Side-chain changes in a minibinder against a bacterial PIN domain-containing protein

The starting design was an 80-residue minibinder that lay with its first two helices against a bacterial PIN domain-containing protein. All structures and binding outcomes here were computed, and none was measured.

Target sequence: MIESPCVYIETSIVSYLTARDSPSLVGAARQLLTRRGWDRRYEFRLFVSDVVLRECSAGDSIAAARRLDSLLNLTSLATTEQCADIAESLITRKTLPLKAVEDALHIAVSTVHGMDILLTWNCKHIANPIVQKAIASYLETVGLLLPFICTPEELLGEDDA

Starting binder sequence: SLSHMTVEEIILELLRNLVAYAKRTGVAKNADDLAEQLKEVVNAIFPKASLATKKRAFIRLGKKEGFTKEDVAKFLAGLQ

Predicted starting complex, target first:
Amino acid sequence: MIESPCVYIETSIVSYLTARDSPSLVGAARQLLTRRGWDRRYEFRLFVSDVVLRECSAGDSIAAARRLDSLLNLTSLATTEQCADIAESLITRKTLPLKAVEDALHIAVSTVHGMDILLTWNCKHIANPIVQKAIASYLETVGLLLPFICTPEELLGEDDA
Amino acid sequence: SLSHMTVEEIILELLRNLVAYAKRTGVAKNADDLAEQLKEVVNAIFPKASLATKKRAFIRLGKKEGFTKEDVAKFLAGLQ
């Protein structure tokens, strides 16, 4: 029997889920695909972390409230000392730049807690194949497996191949 | 249970929603801008989808939304 995949919801997903109308069709497309994936959330077990909650609480208070309301019923994963150590190592090894410390924390939390999927729109630092290969190589040296990283588009569709 | 949609079906449904979105919000300045932005969406969001898949989605978009063959040709130009 195959159990529902455990999916870590990274902050960009929550932002597109709850954002007002985008000034571009690319932004609107991400919003629509995110909402489509959200409508199918019953297929998955969804998780966030205190990192996600902290990021969602920032900025405009009305927008922050909308983001936090969407997460009320989700399990929040703890940023343990192991998570912090892994995130720091990704930065000090230059696998990720210093400015991407939150991205490193998302990767660390989702990995340490054994998530099946890290769901994100962050193609620069998270959903980047070259960066992922470097991250996975490091994690293997400490006995951990990087979750499958995908976008809502990839989650919803079959591969063409 | 529910089956997953194909990539082509996802692209088509997304494009139909974006056409409606553009009409409601005015985010596209004219028909040429609409075509450019729709191509940008497909190329940026579906980089792993085959060119054939992208083309079929735009051809079906033209049929479902009543675009002319000239308009469909504009969609197909510059797909990657």

Binder Leu14, Leu18 and Tyr21 on helix 1, with Leu38, Val41 and Ile45 on helix 2, covered a largely nonpolar face of the target helix around Leu25 and Ala29. At the edges, binder Glu13, Arg24 and Lys48 formed salt bridges with target Arg36, Asp21 and Glu154, respectively. Each mutant was made from the baseline, the best binder so far, and compared with it.

The first mutant combined p.Met5Val, p.Tyr21Glu and p.Val41Ala. Loop residue Met5 had only brushed the target, while Tyr21 had contacted target Asp21, Ser22, Leu25 and Ala28, and Val41 target Leu25, Val26 and Ala29. Predicted binding was far worse than the baseline's. The binder shifted, bringing Val5 against target Leu53, Leu71 and Leu72, while Glu21 and Ala41 held no stable contacts. Lost nonpolar packing was a likely cause, although no change was isolated.

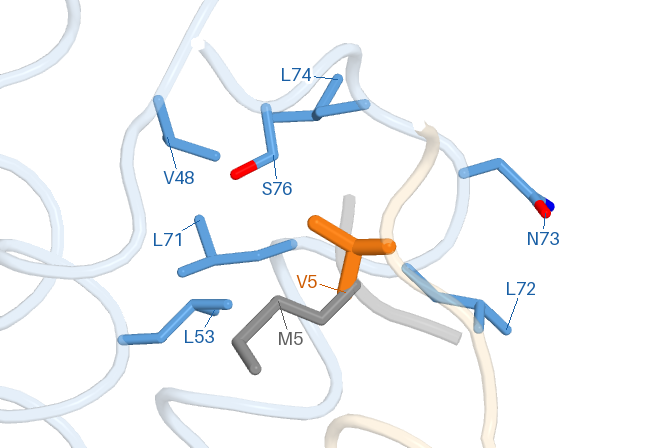
The p.Met5Val change near target Leu53, Leu71 and Leu72, with the old binder overlaid on the new pose (old side chain gray, new orange, target residues blue). Dashes in these pictures mark polar contacts in a single prediction; some don't hold up in repeat predictions, and the text doesn't count them.

The second mutant carried p.Leu18Gln, p.Ala22Phe and p.Thr53His. On helix 1, Leu18 had rested against target Ala28, Ala29 and Leu32, and Ala22 had grazed target Leu25; Thr53 on helix 3 had no regular partner. Computed scoring placed the mutant far below the baseline. It had no reliable pose, so a polar amide on a nonpolar patch and crowding by phenylalanine remained only possible explanations.

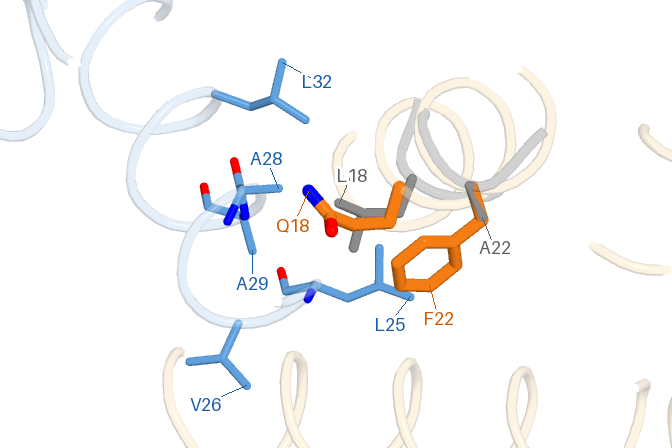
The p.Leu18Gln and p.Ala22Phe changes, overlaid on the earlier pose, with target Leu25, Ala28, Ala29 and Leu32.

Next came p.Glu13Gln, p.Ala22Met and p.Lys48Asn, replacing the partners of target Arg36 and Glu154 and the alanine beside target Leu25. Together they decreased predicted affinity. Met22 still only skimmed the target, and neither neutral amide kept its contact, suggesting that one or both salt bridges mattered.

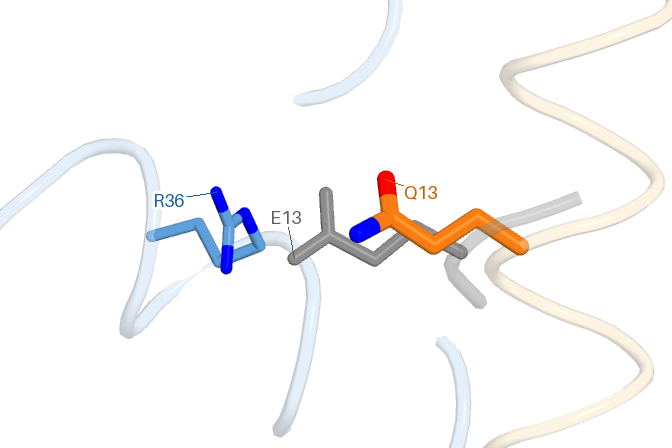
The p.Glu13Gln change with target Arg36.

The p.Ile45Arg change replaced a helix 2 residue seated against target Ala29, Leu33 and Glu153. Modelled binding was far worse than the baseline's, and the binder could not be placed with confidence. Despite the nearby glutamate, a long, charged side chain probably fitted this partly nonpolar site poorly.

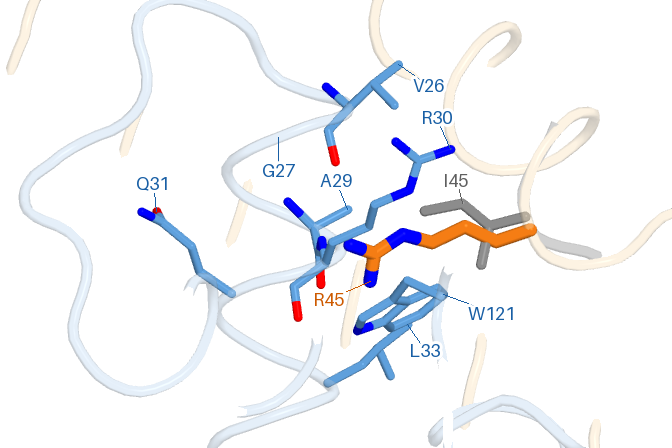
The p.Ile45Arg change, overlaid on the earlier pose, with target Ala29, Arg30, Leu33 and Trp121.

The fifth mutant joined p.Val7Tyr, p.Tyr21Gly and p.Gln37Leu. Val7 on helix 1 had lightly touched target Gly157 and Asp160. Tyr21 and, on helix 2, Gln37 had both leaned on target Leu25 while hydrogen bonding to the target backbone. The prediction placed this mutant far below the baseline, with no dependable pose. Neither glycine nor leucine can make side-chain hydrogen bonds, which may have contributed.

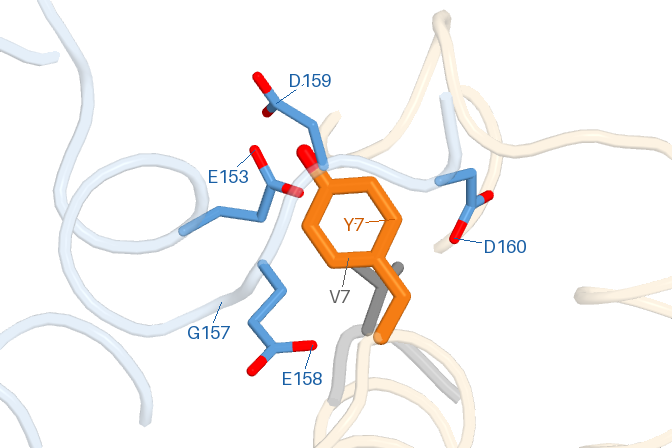
The p.Val7Tyr change, overlaid on the earlier pose, with target Glu153, Gly157 and Asp160.

The p.Thr25Arg change altered a helix 1 residue in marginal contact with target Asp21. It left predicted affinity about the same and was not kept. Arg25 formed a salt bridge with that aspartate, perhaps adding little because binder Arg24 already paired with it.

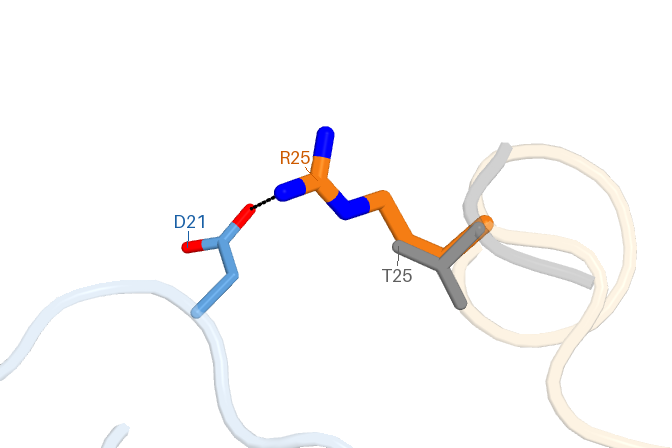
The p.Thr25Arg change with target Asp21.

The p.Glu13Asp change shortened the helix 1 acid that lay along target Arg36 and paired with its charge. Predicted binding was better than the baseline's, and this mutant became the baseline. Asp13 kept the salt bridge without the packing. A shorter side chain may give up less freedom on pairing, but the contacts alone did not explain the gain.

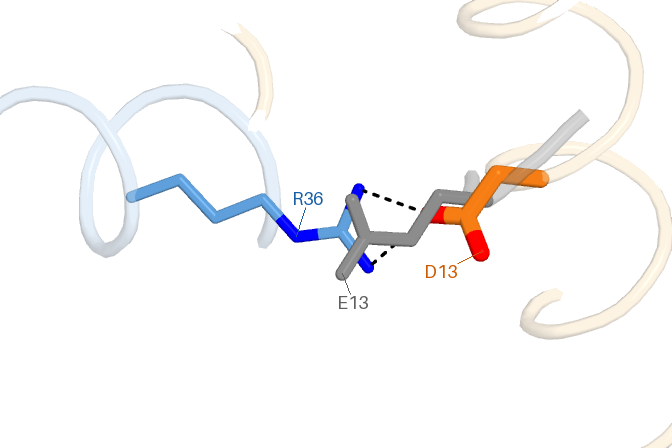
The p.Glu13Asp change with target Arg36.

The eighth mutant combined p.Ser3Ile, p.Thr25Arg and p.Gln37Val. Loop residue Ser3 had brushed target Arg40 and Leu156, Thr25 had grazed target Asp21, and Gln37 had hydrogen bonded to the backbone of target Leu25. Computed scoring put the mutant far below the baseline, and its pose was uncertain. Since Arg25 had earlier been tolerated alone, suspicion fell on the other changes, including a valine unable to make that bond.

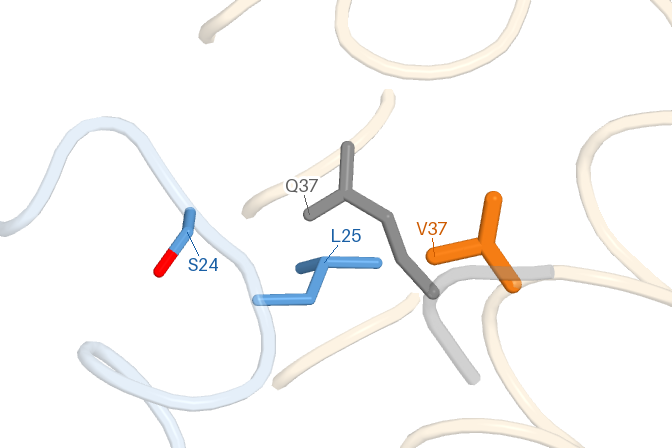
The p.Gln37Val change with target Ser24 and Leu25.

The ninth mutant carried p.Thr6Ser, p.Ala22Asp and p.Glu40Met. Loop residue Thr6 had lacked a stable contact, Ala22 had skimmed target Leu25, and Glu40 on helix 2 had lain against target Val26. The changes increased predicted affinity, and all three were carried forward. Their contacts stayed much the same, although binder Leu14 parted from target Leu32. Methionine plausibly suited the nonpolar valine better than glutamate had, but its contribution was not isolated.

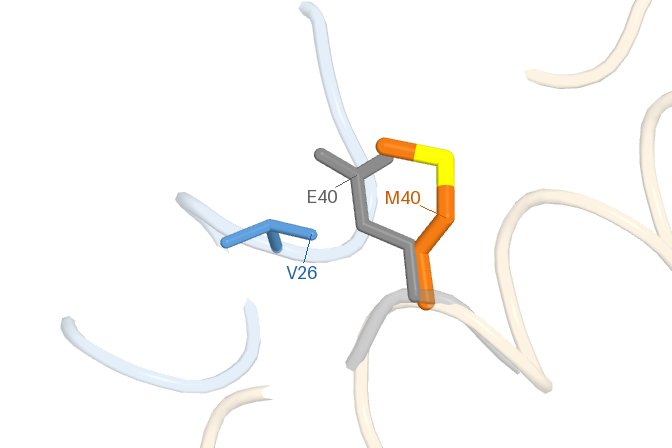
The p.Glu40Met change with target Val26.

The p.Gln37Leu change was then made alone, at the residue that both touched and hydrogen bonded to target Leu25. Modelled binding was worse than the baseline's. Leu37 kept the packing without the bond, while binder Leu38 and Val41 lost contact with target Leu25 and Ala29, respectively. Contacts gained with target Leu32, Glu154 and Leu156 apparently did not compensate.

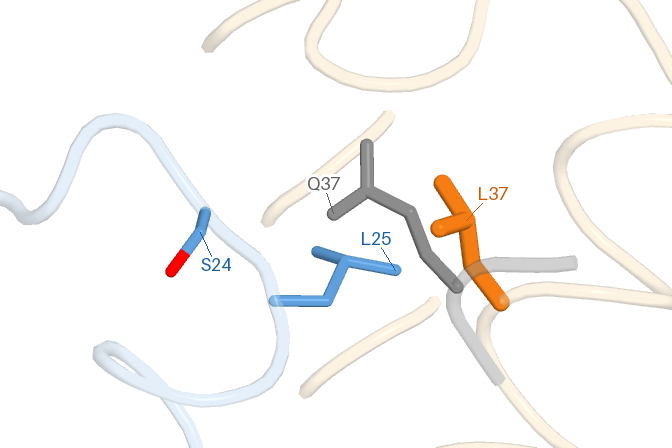
The p.Gln37Leu change with target Ser24 and Leu25.

The p.Ala44Glu change put an acid at a helix 2 position with no consistent target contact. The prediction placed it about level with the baseline, and it was not retained. Glu44 formed a salt bridge with target Arg30, whose benefit may have been offset by the cost of shedding water from both charges.

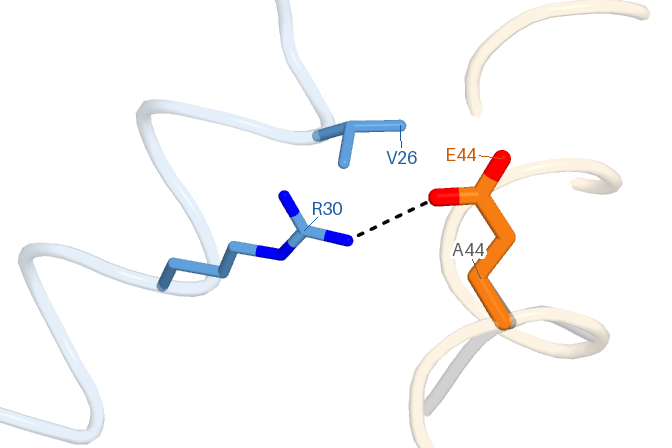
The p.Ala44Glu change with target Val26 and Arg30.

The p.Gln37Glu change exchanged the amide bonded to target Leu25 for an acid of similar shape. It decreased predicted affinity. Glu37 still touched that leucine, but the hydrogen bond and binder Leu38's contact were lost, although binder Lys48 regained target Glu154. Charged glutamate, like leucine, lacks a side-chain hydrogen-bond donor, suggesting that this position needed one.

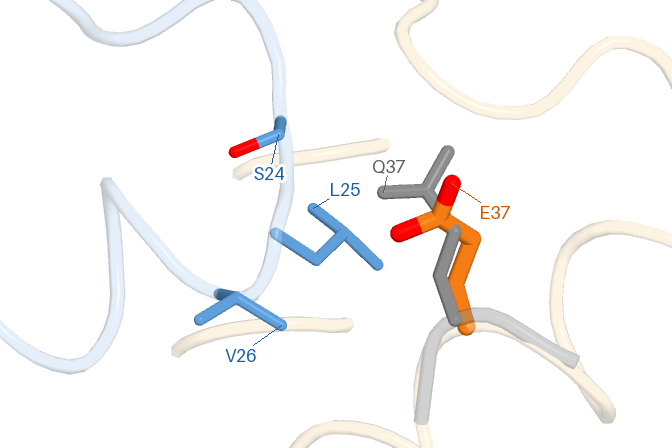
The p.Gln37Glu change with target Ser24, Leu25 and Val26.

The thirteenth mutant joined p.Ser3Tyr, p.Thr25Asn and p.Gln37Leu. Ser3 and Thr25 had grazed target Glu158 and Asp21, respectively, and Gln37 had held the backbone of target Leu25. Binding was predicted to be far worse than the baseline's. Tyr3 settled against target Arg40, Leu155 and Leu156, but Leu37 lacked the hydrogen bond, binder Arg24 lost its salt bridge, and binder Val27 left target Pro23 and Ser24. Gains near the binder's N terminus seemed not to offset these losses.

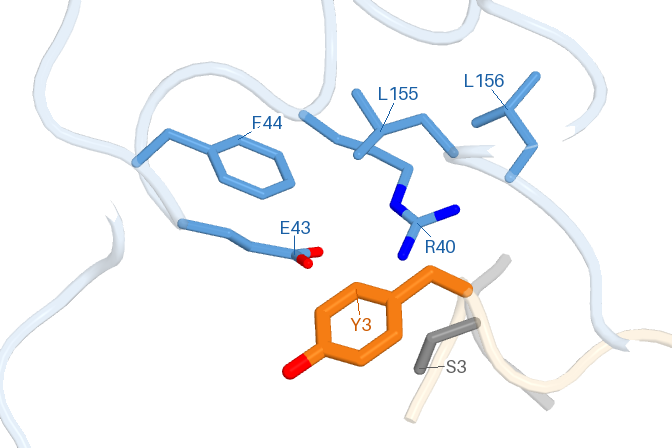
The p.Ser3Tyr change near target Arg40, Leu155 and Leu156, with the old binder overlaid on the new pose.

Next, p.Asp13Gln, p.Gln37Ala and p.Val41Met replaced the partner of target Arg36, the amide bonded to target Leu25, and the valine nestled among target Leu25, Val26 and Ala29. Computed scoring placed the mutant far below the baseline. No trustworthy pose emerged; the missing charge, missing donor and added bulk could each have contributed.

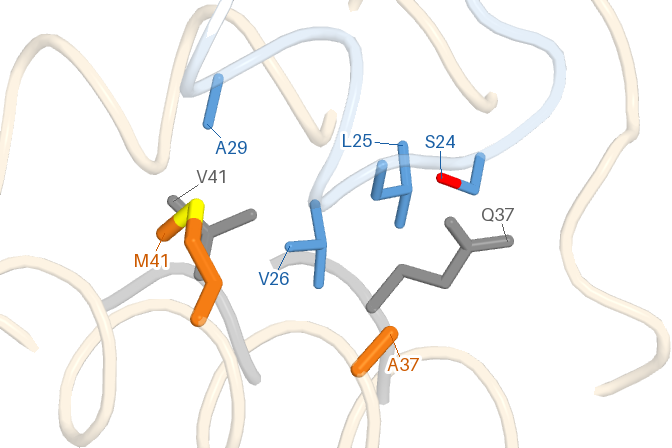
The p.Val41Met and p.Gln37Ala changes with target Leu25, Val26 and Ala29.

The p.Tyr21Asn change replaced the residue that covered target Asp21, Leu25 and Ala28 and hydrogen bonded to the backbone of target Ser22. It greatly decreased predicted affinity and left the binder's placement unresolved. Asparagine, like the glutamate and glycine tried earlier, probably lacked the reach and broad surface of tyrosine.

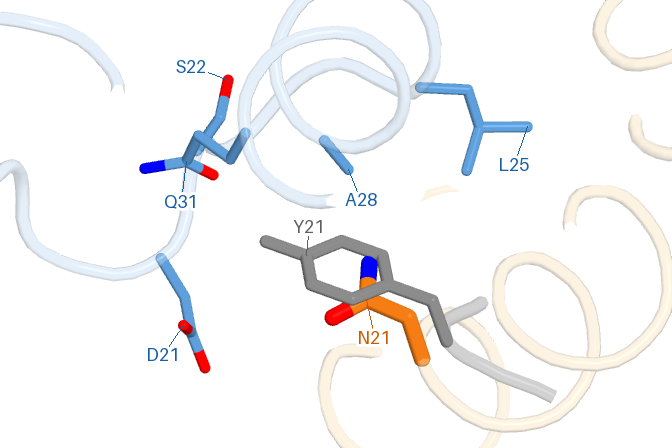
The p.Tyr21Asn change with target Asp21, Ser22, Leu25 and Ala28.

The p.Ile10Arg change altered a helix 1 residue that, in the baseline, only brushed target Gly157. Predicted binding was better than the baseline's, and the change was kept. Arg10 lay against that glycine and formed a salt bridge with target Glu153, while binder Val7 and Ile45 gained contacts with target Asp160 and Trp121, respectively. A long, positive side chain likely suited the target's acidic C-terminal region.

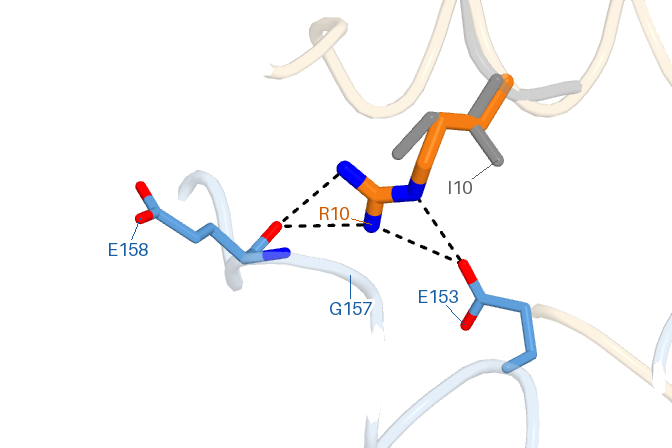
The p.Ile10Arg change with target Glu153, Gly157 and Glu158.

The best design overall carried p.Thr6Ser, p.Ile10Arg, p.Glu13Asp, p.Ala22Asp and p.Glu40Met. Its interface was confidently modelled, and its predicted binding was far better than that of the starting design.

Final binder sequence: SLSHMSVEERILDLLRNLVAYDKRTGVAKNADDLAEQLKMVVNAIFPKASLATKKRAFIRLGKKEGFTKEDVAKFLAGLQ

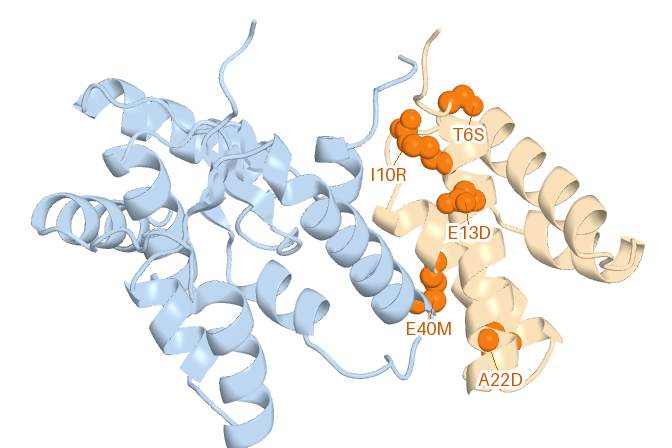
The whole final complex, with the target pale blue, the binder pale orange and side chains that differ from the start as orange spheres.

Overall, the predictions favored a binder that covered the target helix from Leu25 to Leu33 with nonpolar side chains, here Leu14, Leu18, Val27, Leu38, Val41, Ile45 and possibly Met40. They also favored binder Tyr21 and Gln37, which combined packing with hydrogen bonds to the target backbone. At the rim, they preferred a short acid at binder position 13 facing target Arg36, and arginine at binder position 10 facing target Glu153, whereas extra salt bridges from binder positions 25 and 44 brought no evident gain. They argued against putting arginine at binder position 45, removing the ring at 21 or the donor at 37, and trading central contacts for new ones at the binder's N terminus.